The target is bacterial V-type ATP synthase subunit F.

Target sequence: MHKIGVVGDKDSILAFKALGVDVYPVVSKEEARRTIDTLASENYGIIFVTEPVAALVEETVERYNRELLPAIILIPNNQGSSGIGIQKINDYVEKAIGSNIF

Starting minibinder sequence: SGEEVELKRAKYAEIGKGQTDEAKEYMAILVDLIEEYFNLVDELEDDDTPDDRKEEVKEEIMDVRKSMNATAKIIRKLYNGNMAAIAAANQ

Predicted starting complex, target first:
């Protein structure tokens, strides 16, 4: 049974916590790299990473792109007043998580 | 003013609905790919899977991951394009 995690800036990923998804807010390059590497070692099959955080650690993302697990999938961060795109991505992430809970 | 704020919110809703409908199709594709990915990982980790099938499964996993990344990129571009259209409408 593989886990799904979300790494990103706090405001963009809080909604996933309410869905029971493991969420990891990060603010720096070093914190992001350590967090992604730790999740990769802990049976995570998918790690969602917000675009700004992924830009801080492109080398780390590229390294895992050559591996079978985890799959790193980039998501946009929360852009403020509209929130429409983030809400829709959260809805589809929730559906994917529900399909894998079993 | 309150009227200006409500008019801009109506423009947001109209623009977002169009972009949301297109992104919704790609998001459904991404969910299907994620399900396929986990099914393949389960098959790879099943001790009863023959070794030659395991080698095929590894290649299929890499192909599905490429498709997941490509689909996620389309979704992100649709999201970013929606925000740009909203900004242009406010000028």
């Amino acid at each position: 049974m593989h886990k799904i995690g979300v790494v990103g800036d706090k405001d963009s990923i809080l909604a996933f916590k309410a869905l029971g998804v493991d969420v990891y807010p990060v603010v720096s390059k070093e914190e992001a790299r350590r967090t992604i590497d730790t999740l990769a070692s802990e049976n995570y099959g998918i790690i969602f990473v917000t675009e700004p955080v992924a830009a801080l650690v492109e080398e780390t993302v590229e390294r895992y792109n050559r591996e079978l697990l985890p799959a790193i999938i980039l998501i946009p961060n929360n852009q403020g007043s509209s929130g429409i795109g983030i809400q829709k991505i959260n809805d589809y992430v929730e559906k994917a998580i529900g399909s894998n809970i079993f | 003013s309150g009227e200006e704020v409500e008019l801009k919110r109506a423009k947001y809703a109209e623009i977002g609905k169009g972009q949301t409908d297109e992104a919704k199709e790609y998001m459904a594709i991404l969910v299907d790919l994620i399900e396929e990915y986990f099914n393949l990982v389960d098959e790879l980790e099943d001790d009863d899977t023959p070794d030659d099938r395991k080698e095929e499964v590894k290649e299929e996993i890499m192909d599905v991951r490429k498709s997941m990344n490509a689909t996620a990129k389309i979704i992100r571009k649709l999201y970013n394009g929606n925000m740009a259209a909203i900004a242009a409408a406010n000028q």

All structures and changes in binding described here come from prediction, not measurement.

What does p.Glu35Tyr/p.Tyr37Asn do to the starting design? Predicted binding is greatly reduced, and the starting design is kept. In binder helix 2, Glu35 originally rests against target Ser99, while Tyr37 lies against target Gly45, Ile46 and Ala71 and hydrogen-bonds to the backbone of Gly45, Leu68 and Ala71. The mutant cannot be placed reliably on the target. Asparagine is probably too short to replace the tyrosine, although either substitution could be responsible.

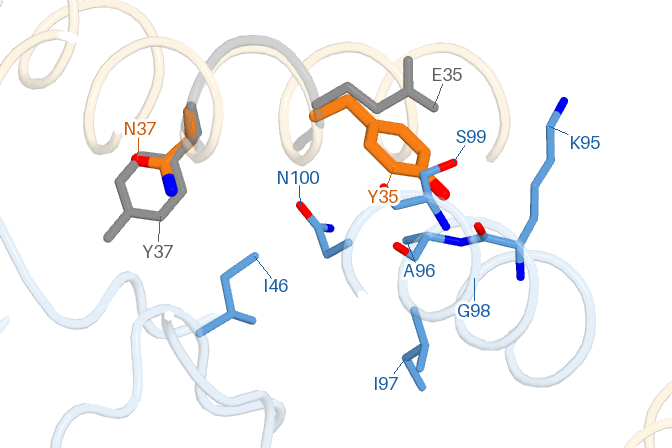
The p.Glu35Tyr/p.Tyr37Asn mutant is laid onto the earlier pose, with old side chains gray, new ones orange and target residues, including Ile46 and Ser99, blue. Here and below, any dashes link polar atoms that lie close in one sampled model; a bond that most other predictions lack is treated as absent in the text.

How does p.Met27Phe, also in helix 2, fare? Predicted binding is essentially unchanged, so the starting design stays. Methionine touches target Lys88, Ile89 and Tyr92, whereas the more rigid phenylalanine meets only Tyr92. This suggests that the lost contacts matter little, or that the ring makes up for them.

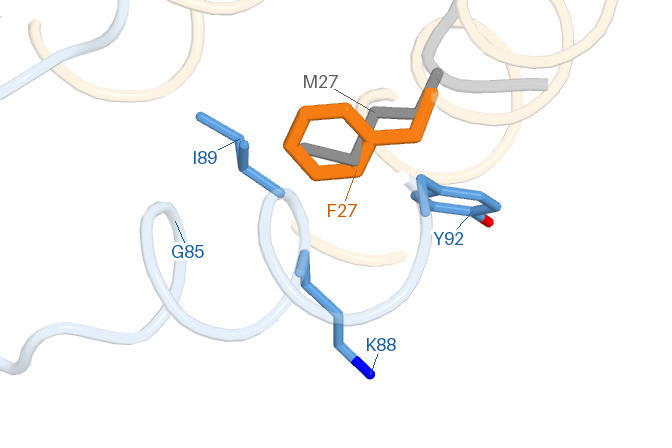
The p.Met27Phe site is shown with target Gly85, Lys88, Ile89 and Tyr92.

What follows from p.Arg65Lys in helix 3? It is expected to enhance affinity, and this mutant becomes the best design so far. Arginine hydrogen-bonds to the target backbone at Tyr64, Glu67, Leu68 and Pro70. Lysine gives up Leu68 but keeps the other bonds and the packing against target Ala71. Its compact charged tip may fit this cluster of carbonyl oxygens more comfortably. Elsewhere, binder Thr20 and Lys24 stop packing against target Lys88 and Tyr92, respectively.

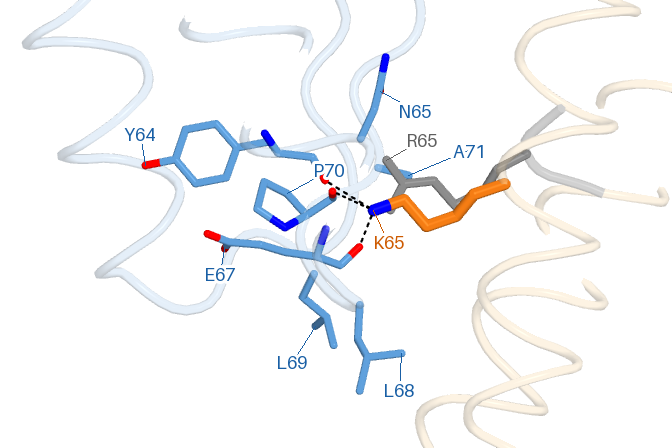
Target Tyr64, Glu67, Leu68, Pro70 and Ala71 appear around p.Arg65Lys.

Does p.Gln19Lys, in a binder loop, make a difference? Predicted binding stays about the same, and the substitution is set aside. Neither side chain makes lasting contact with the target, which probably explains the result, although binder Met27 picks up a contact with target Lys88.

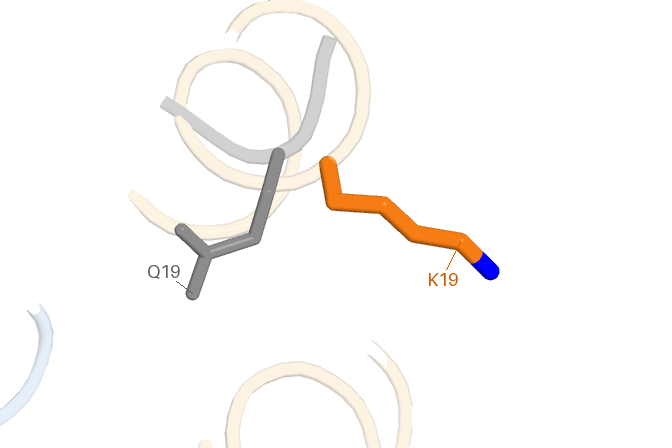
The old binder is laid onto the new pose at p.Gln19Lys, with no target residue near enough to draw.

What is the effect of p.Ala72Val in helix 3? Predicted binding is reduced, so alanine stays. Both residues only graze target Ile73 and Leu74, but the binder shifts: its Arg76 loses packing with target Leu74 and Ile75, and its Tyr79 leaves target Pro76. The branched valine, less suited to helices than alanine, may disturb how this helix sits.

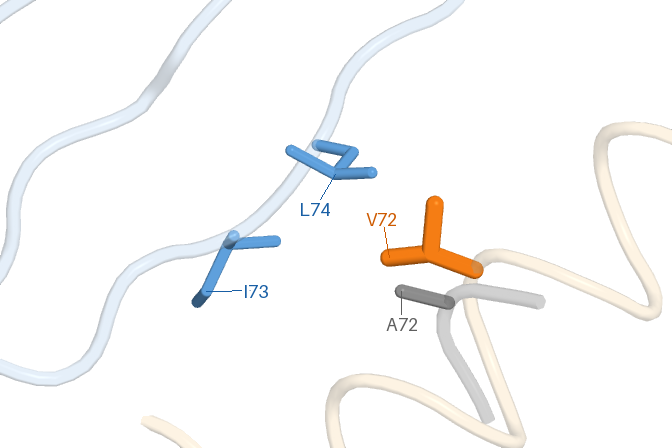
The p.Ala72Val site appears beside target Ile73 and Leu74.

How does p.Arg76Ala, one turn further along, compare? This mutant is expected to reduce affinity and is dropped. Binder Arg76 forms a salt bridge with target Glu51 and lies along target Leu74, Ile75 and Pro76. Alanine reaches only Pro76, and the binder moves. A methyl group seems too small to cover this patch.

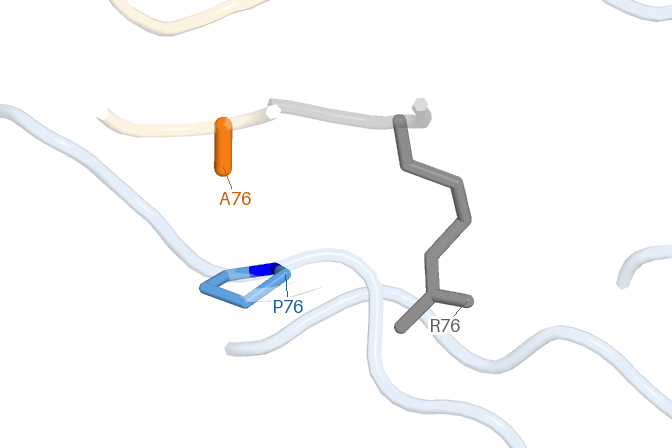
Target Pro76 is drawn with p.Arg76Ala, the old binder laid onto the new pose.

What about p.Arg76Ile/p.Gly81Glu? Predicted binding is about unchanged, and neither substitution is kept. The binder shifts and the salt bridge disappears, yet Ile76 still sits against target Glu51, Leu74, Ile75 and Pro76. Binder position 81, also in helix 3, has no stable target contact in either form. Set beside the alanine result, this suggests that position 76 can do without a charge if it still engages the patch.

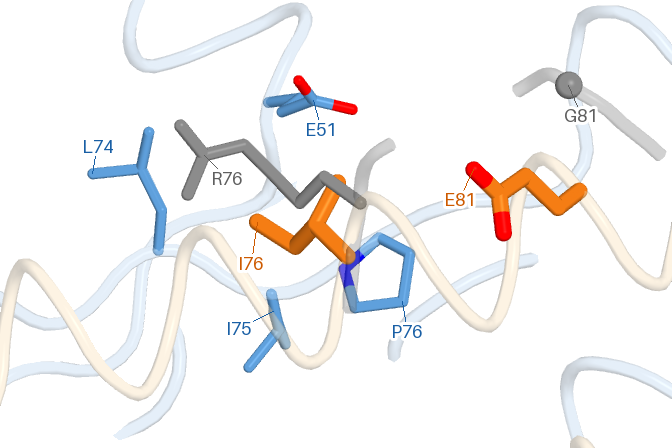
The p.Arg76Ile/p.Gly81Glu mutant is shown with target Glu51, Leu74, Ile75 and Pro76.

What happens with p.Lys11Met/p.Arg76Asn? Predicted binding is improved, and both substitutions are carried forward. In binder helix 1, Lys11 has no steady partner, but Met11 nestles among target Val6, Phe16, Phe48 and Ile75. The binder repositions, bringing its Ala10, Tyr12 and Glu14 against target Leu19, Phe48 and Ala15, respectively. Binder Asn76 replaces the salt bridge with hydrogen bonds to target Glu51 and the Leu74 backbone. Exchanging a charge for a hydrophobic side chain plausibly lets helix 1 settle on this nonpolar surface, but neither substitution is tested alone.

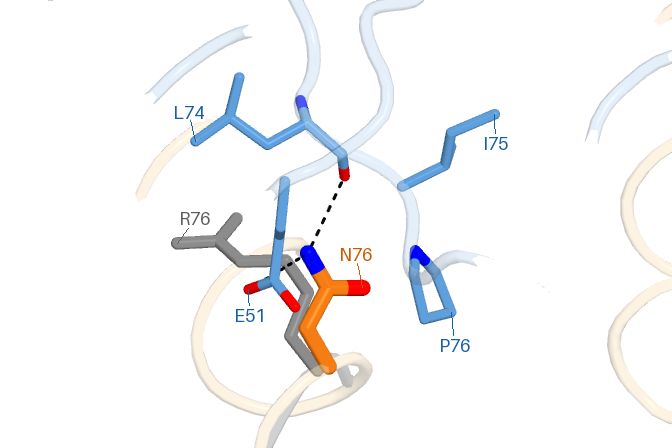
The p.Arg76Asn substitution appears with target Glu51, Leu74, Ile75 and Pro76.

Where does p.Leu7Met, in helix 1, rank? Its predicted binding is reduced, and leucine is retained. Both side chains lie against target Gly20, so the contacts do not explain the difference.

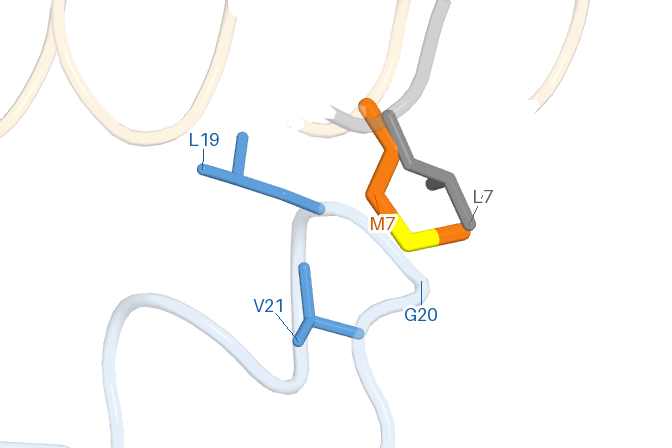
Target Leu19, Gly20 and Val21 are drawn around p.Leu7Met.

What does the neighbouring p.Lys8Ala do? It is expected to enhance affinity and gives the best design so far. Lysine leans on target Ile4, while alanine only brushes Ile4 and Phe48. Binder Glu4 and Leu7 gain contacts with target Lys3 and Ile4, respectively, as binder Glu14 leaves target Ala15 and binder Phe38 leaves target Gly45. Removing a long, charged side chain may help helix 1 fit against the hydrophobic strand.

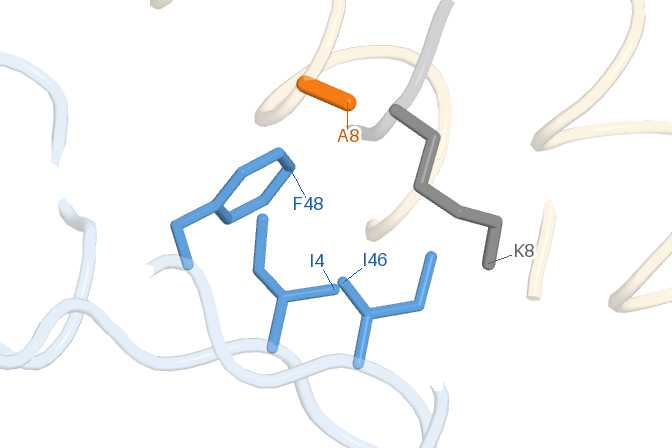
The p.Lys8Ala site is shown with target Ile4, Ile46 and Phe48.

How does the design respond to p.Val41Asp/p.Lys65Thr? Predicted binding is reduced, and the pair is discarded. In helix 2, Val41 touches target His2 and Leu69; aspartate hydrogen-bonds to His2 but loses Leu69. Binder Thr65 makes none of lysine's backbone bonds and scarcely reaches target Ala71. Binder Met11 also loses target Val6 and Val21, and binder Asn69 its bond to target Asn65. Threonine's short reach is a likely cause, though the new charge at 41 may contribute.

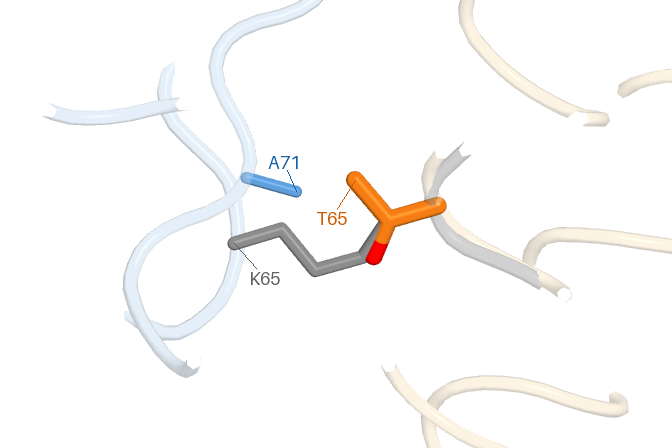
Target Ala71 is shown with p.Lys65Thr, the old binder laid onto the new pose.

What comes of p.Ala8Trp/p.Lys65Trp? The pair is expected to reduce affinity sharply and is not kept. Binder Trp8 presses against target Val21 and Phe48, but Trp65 loses the backbone bonds and finds no steady contact. The binder shifts, its Leu7 leaving target Ile4 and Val21 and its Met11 leaving Val21. Both bulk at 8 and the loss of lysine at 65 could be to blame.

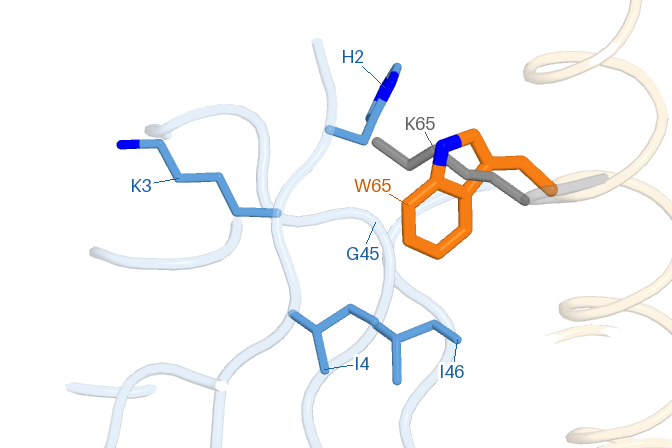
With the old binder laid onto the new pose, p.Lys65Trp is shown with target His2, Lys3, Ile4, Gly45 and Ile46.

Does p.Glu45Asp, in helix 2, alter the outcome? Predicted binding is essentially unchanged, and glutamate stays. The shorter aspartate no longer packs against target His2 but still hydrogen-bonds to it, and binder Lys65 gains a bond to the backbone of target Leu68. Length seems to matter little here.

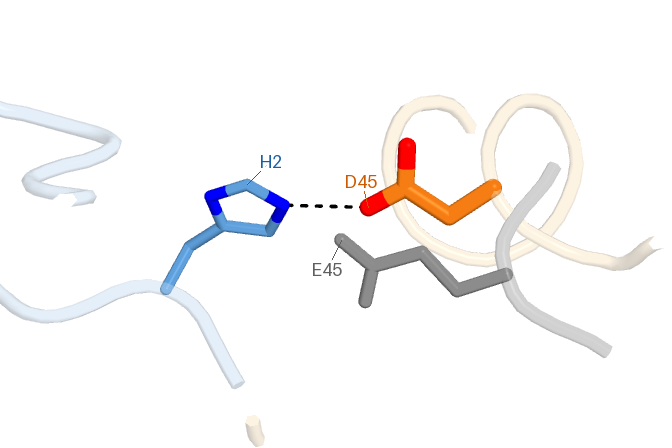
The p.Glu45Asp site appears beside target His2.

How does p.Glu4Asn/p.Asn76Ile perform? Predicted binding holds roughly level, so neither is adopted. In helix 1, Glu4 lies along target His2, Lys3 and Ile4; asparagine keeps Ile4 and bonds to the His2 backbone. Binder Ile76 trades the target Glu51 contact and Leu74 backbone bond for packing across Leu74, Ile75 and Pro76. Nonpolar contact may therefore stand in for polar contact at 76, though the paired substitution clouds the comparison.

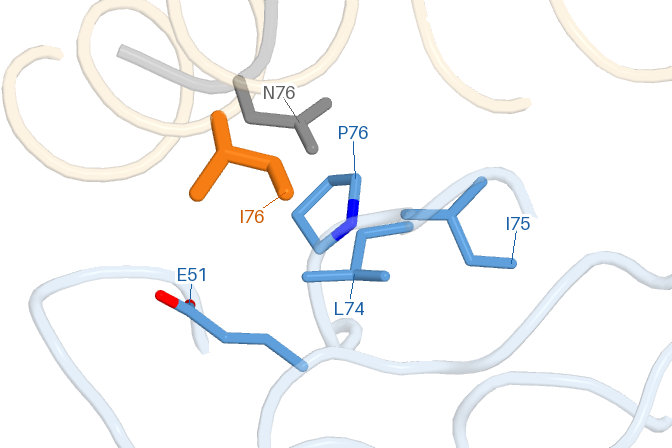
Target Glu51, Leu74, Ile75 and Pro76 are drawn with p.Asn76Ile.

What results from p.Glu45Ser? Expected affinity is much the same, and glutamate again stays. Serine loses the hydrogen bond to target His2 and hardly touches it, suggesting that this bond contributes little.

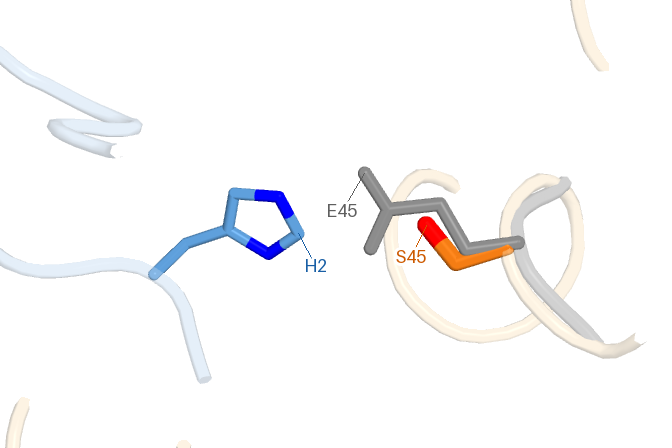
The p.Glu45Ser site is shown with target His2.

How does p.Ala10Leu/p.Met68Ala compare? Predicted binding is about unchanged, and the pair is set aside. Binder position 10 meets target Leu19 with either side chain. In helix 3, Ala68 nearly loses methionine's contact with target Ile73, but binder Leu30 now touches that residue, perhaps compensating. Binder Leu7 also leaves target Gly20, and opposing effects may cancel.

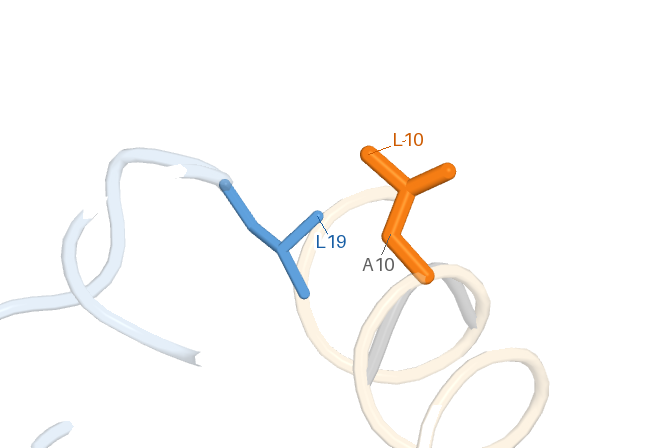
Target Leu19 appears with p.Ala10Leu, the old binder laid onto the new pose.

The best design overall carries p.Lys8Ala/p.Lys11Met/p.Arg65Lys/p.Arg76Asn, and its predicted binding is greatly improved over the start.

Final sequence: SGEEVELARAMYAEIGKGQTDEAKEYMAILVDLIEEYFNLVDELEDDDTPDDRKEEVKEEIMDVKKSMNATAKIINKLYNGNMAAIAAANQ

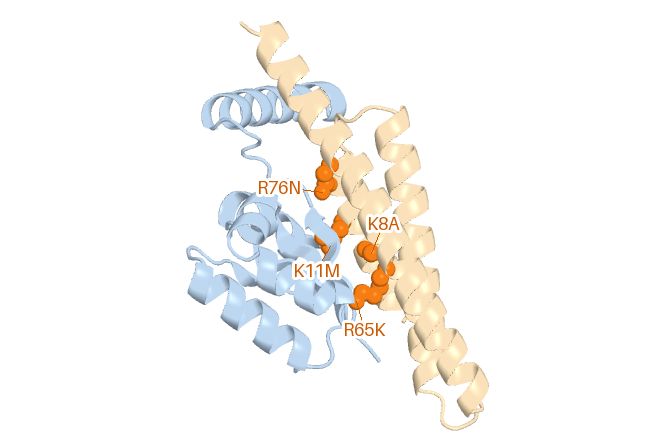
The whole final complex shows the target in pale blue and the binder in pale orange, with side chains that differ from the start as orange spheres.

The predictions favor a binder that covers the target's hydrophobic surface and hydrogen-bonds to the backbone beside it. In helix 1, that means leucine at 7, a small residue at 8 and, apparently, a hydrophobic one at 11, facing target Val6, Phe16, Val21 and Phe48. In helix 2, Ile34, Tyr37 and Phe38 gather around target Ile46, with the tyrosine also bonding to backbone, although none is varied alone. In helix 3, lysine is preferred at 65, reaching the backbone of target Tyr64, Glu67 and Pro70, while 76 needs a side chain, polar or nonpolar, that engages the patch around target Glu51 and Ile75. Binder positions 19 and 45 appear tolerant. The predictions disfavor methionine at 7, valine at 72 and alanine at 76, along with the paired substitutions that remove binder Tyr37 or Lys65.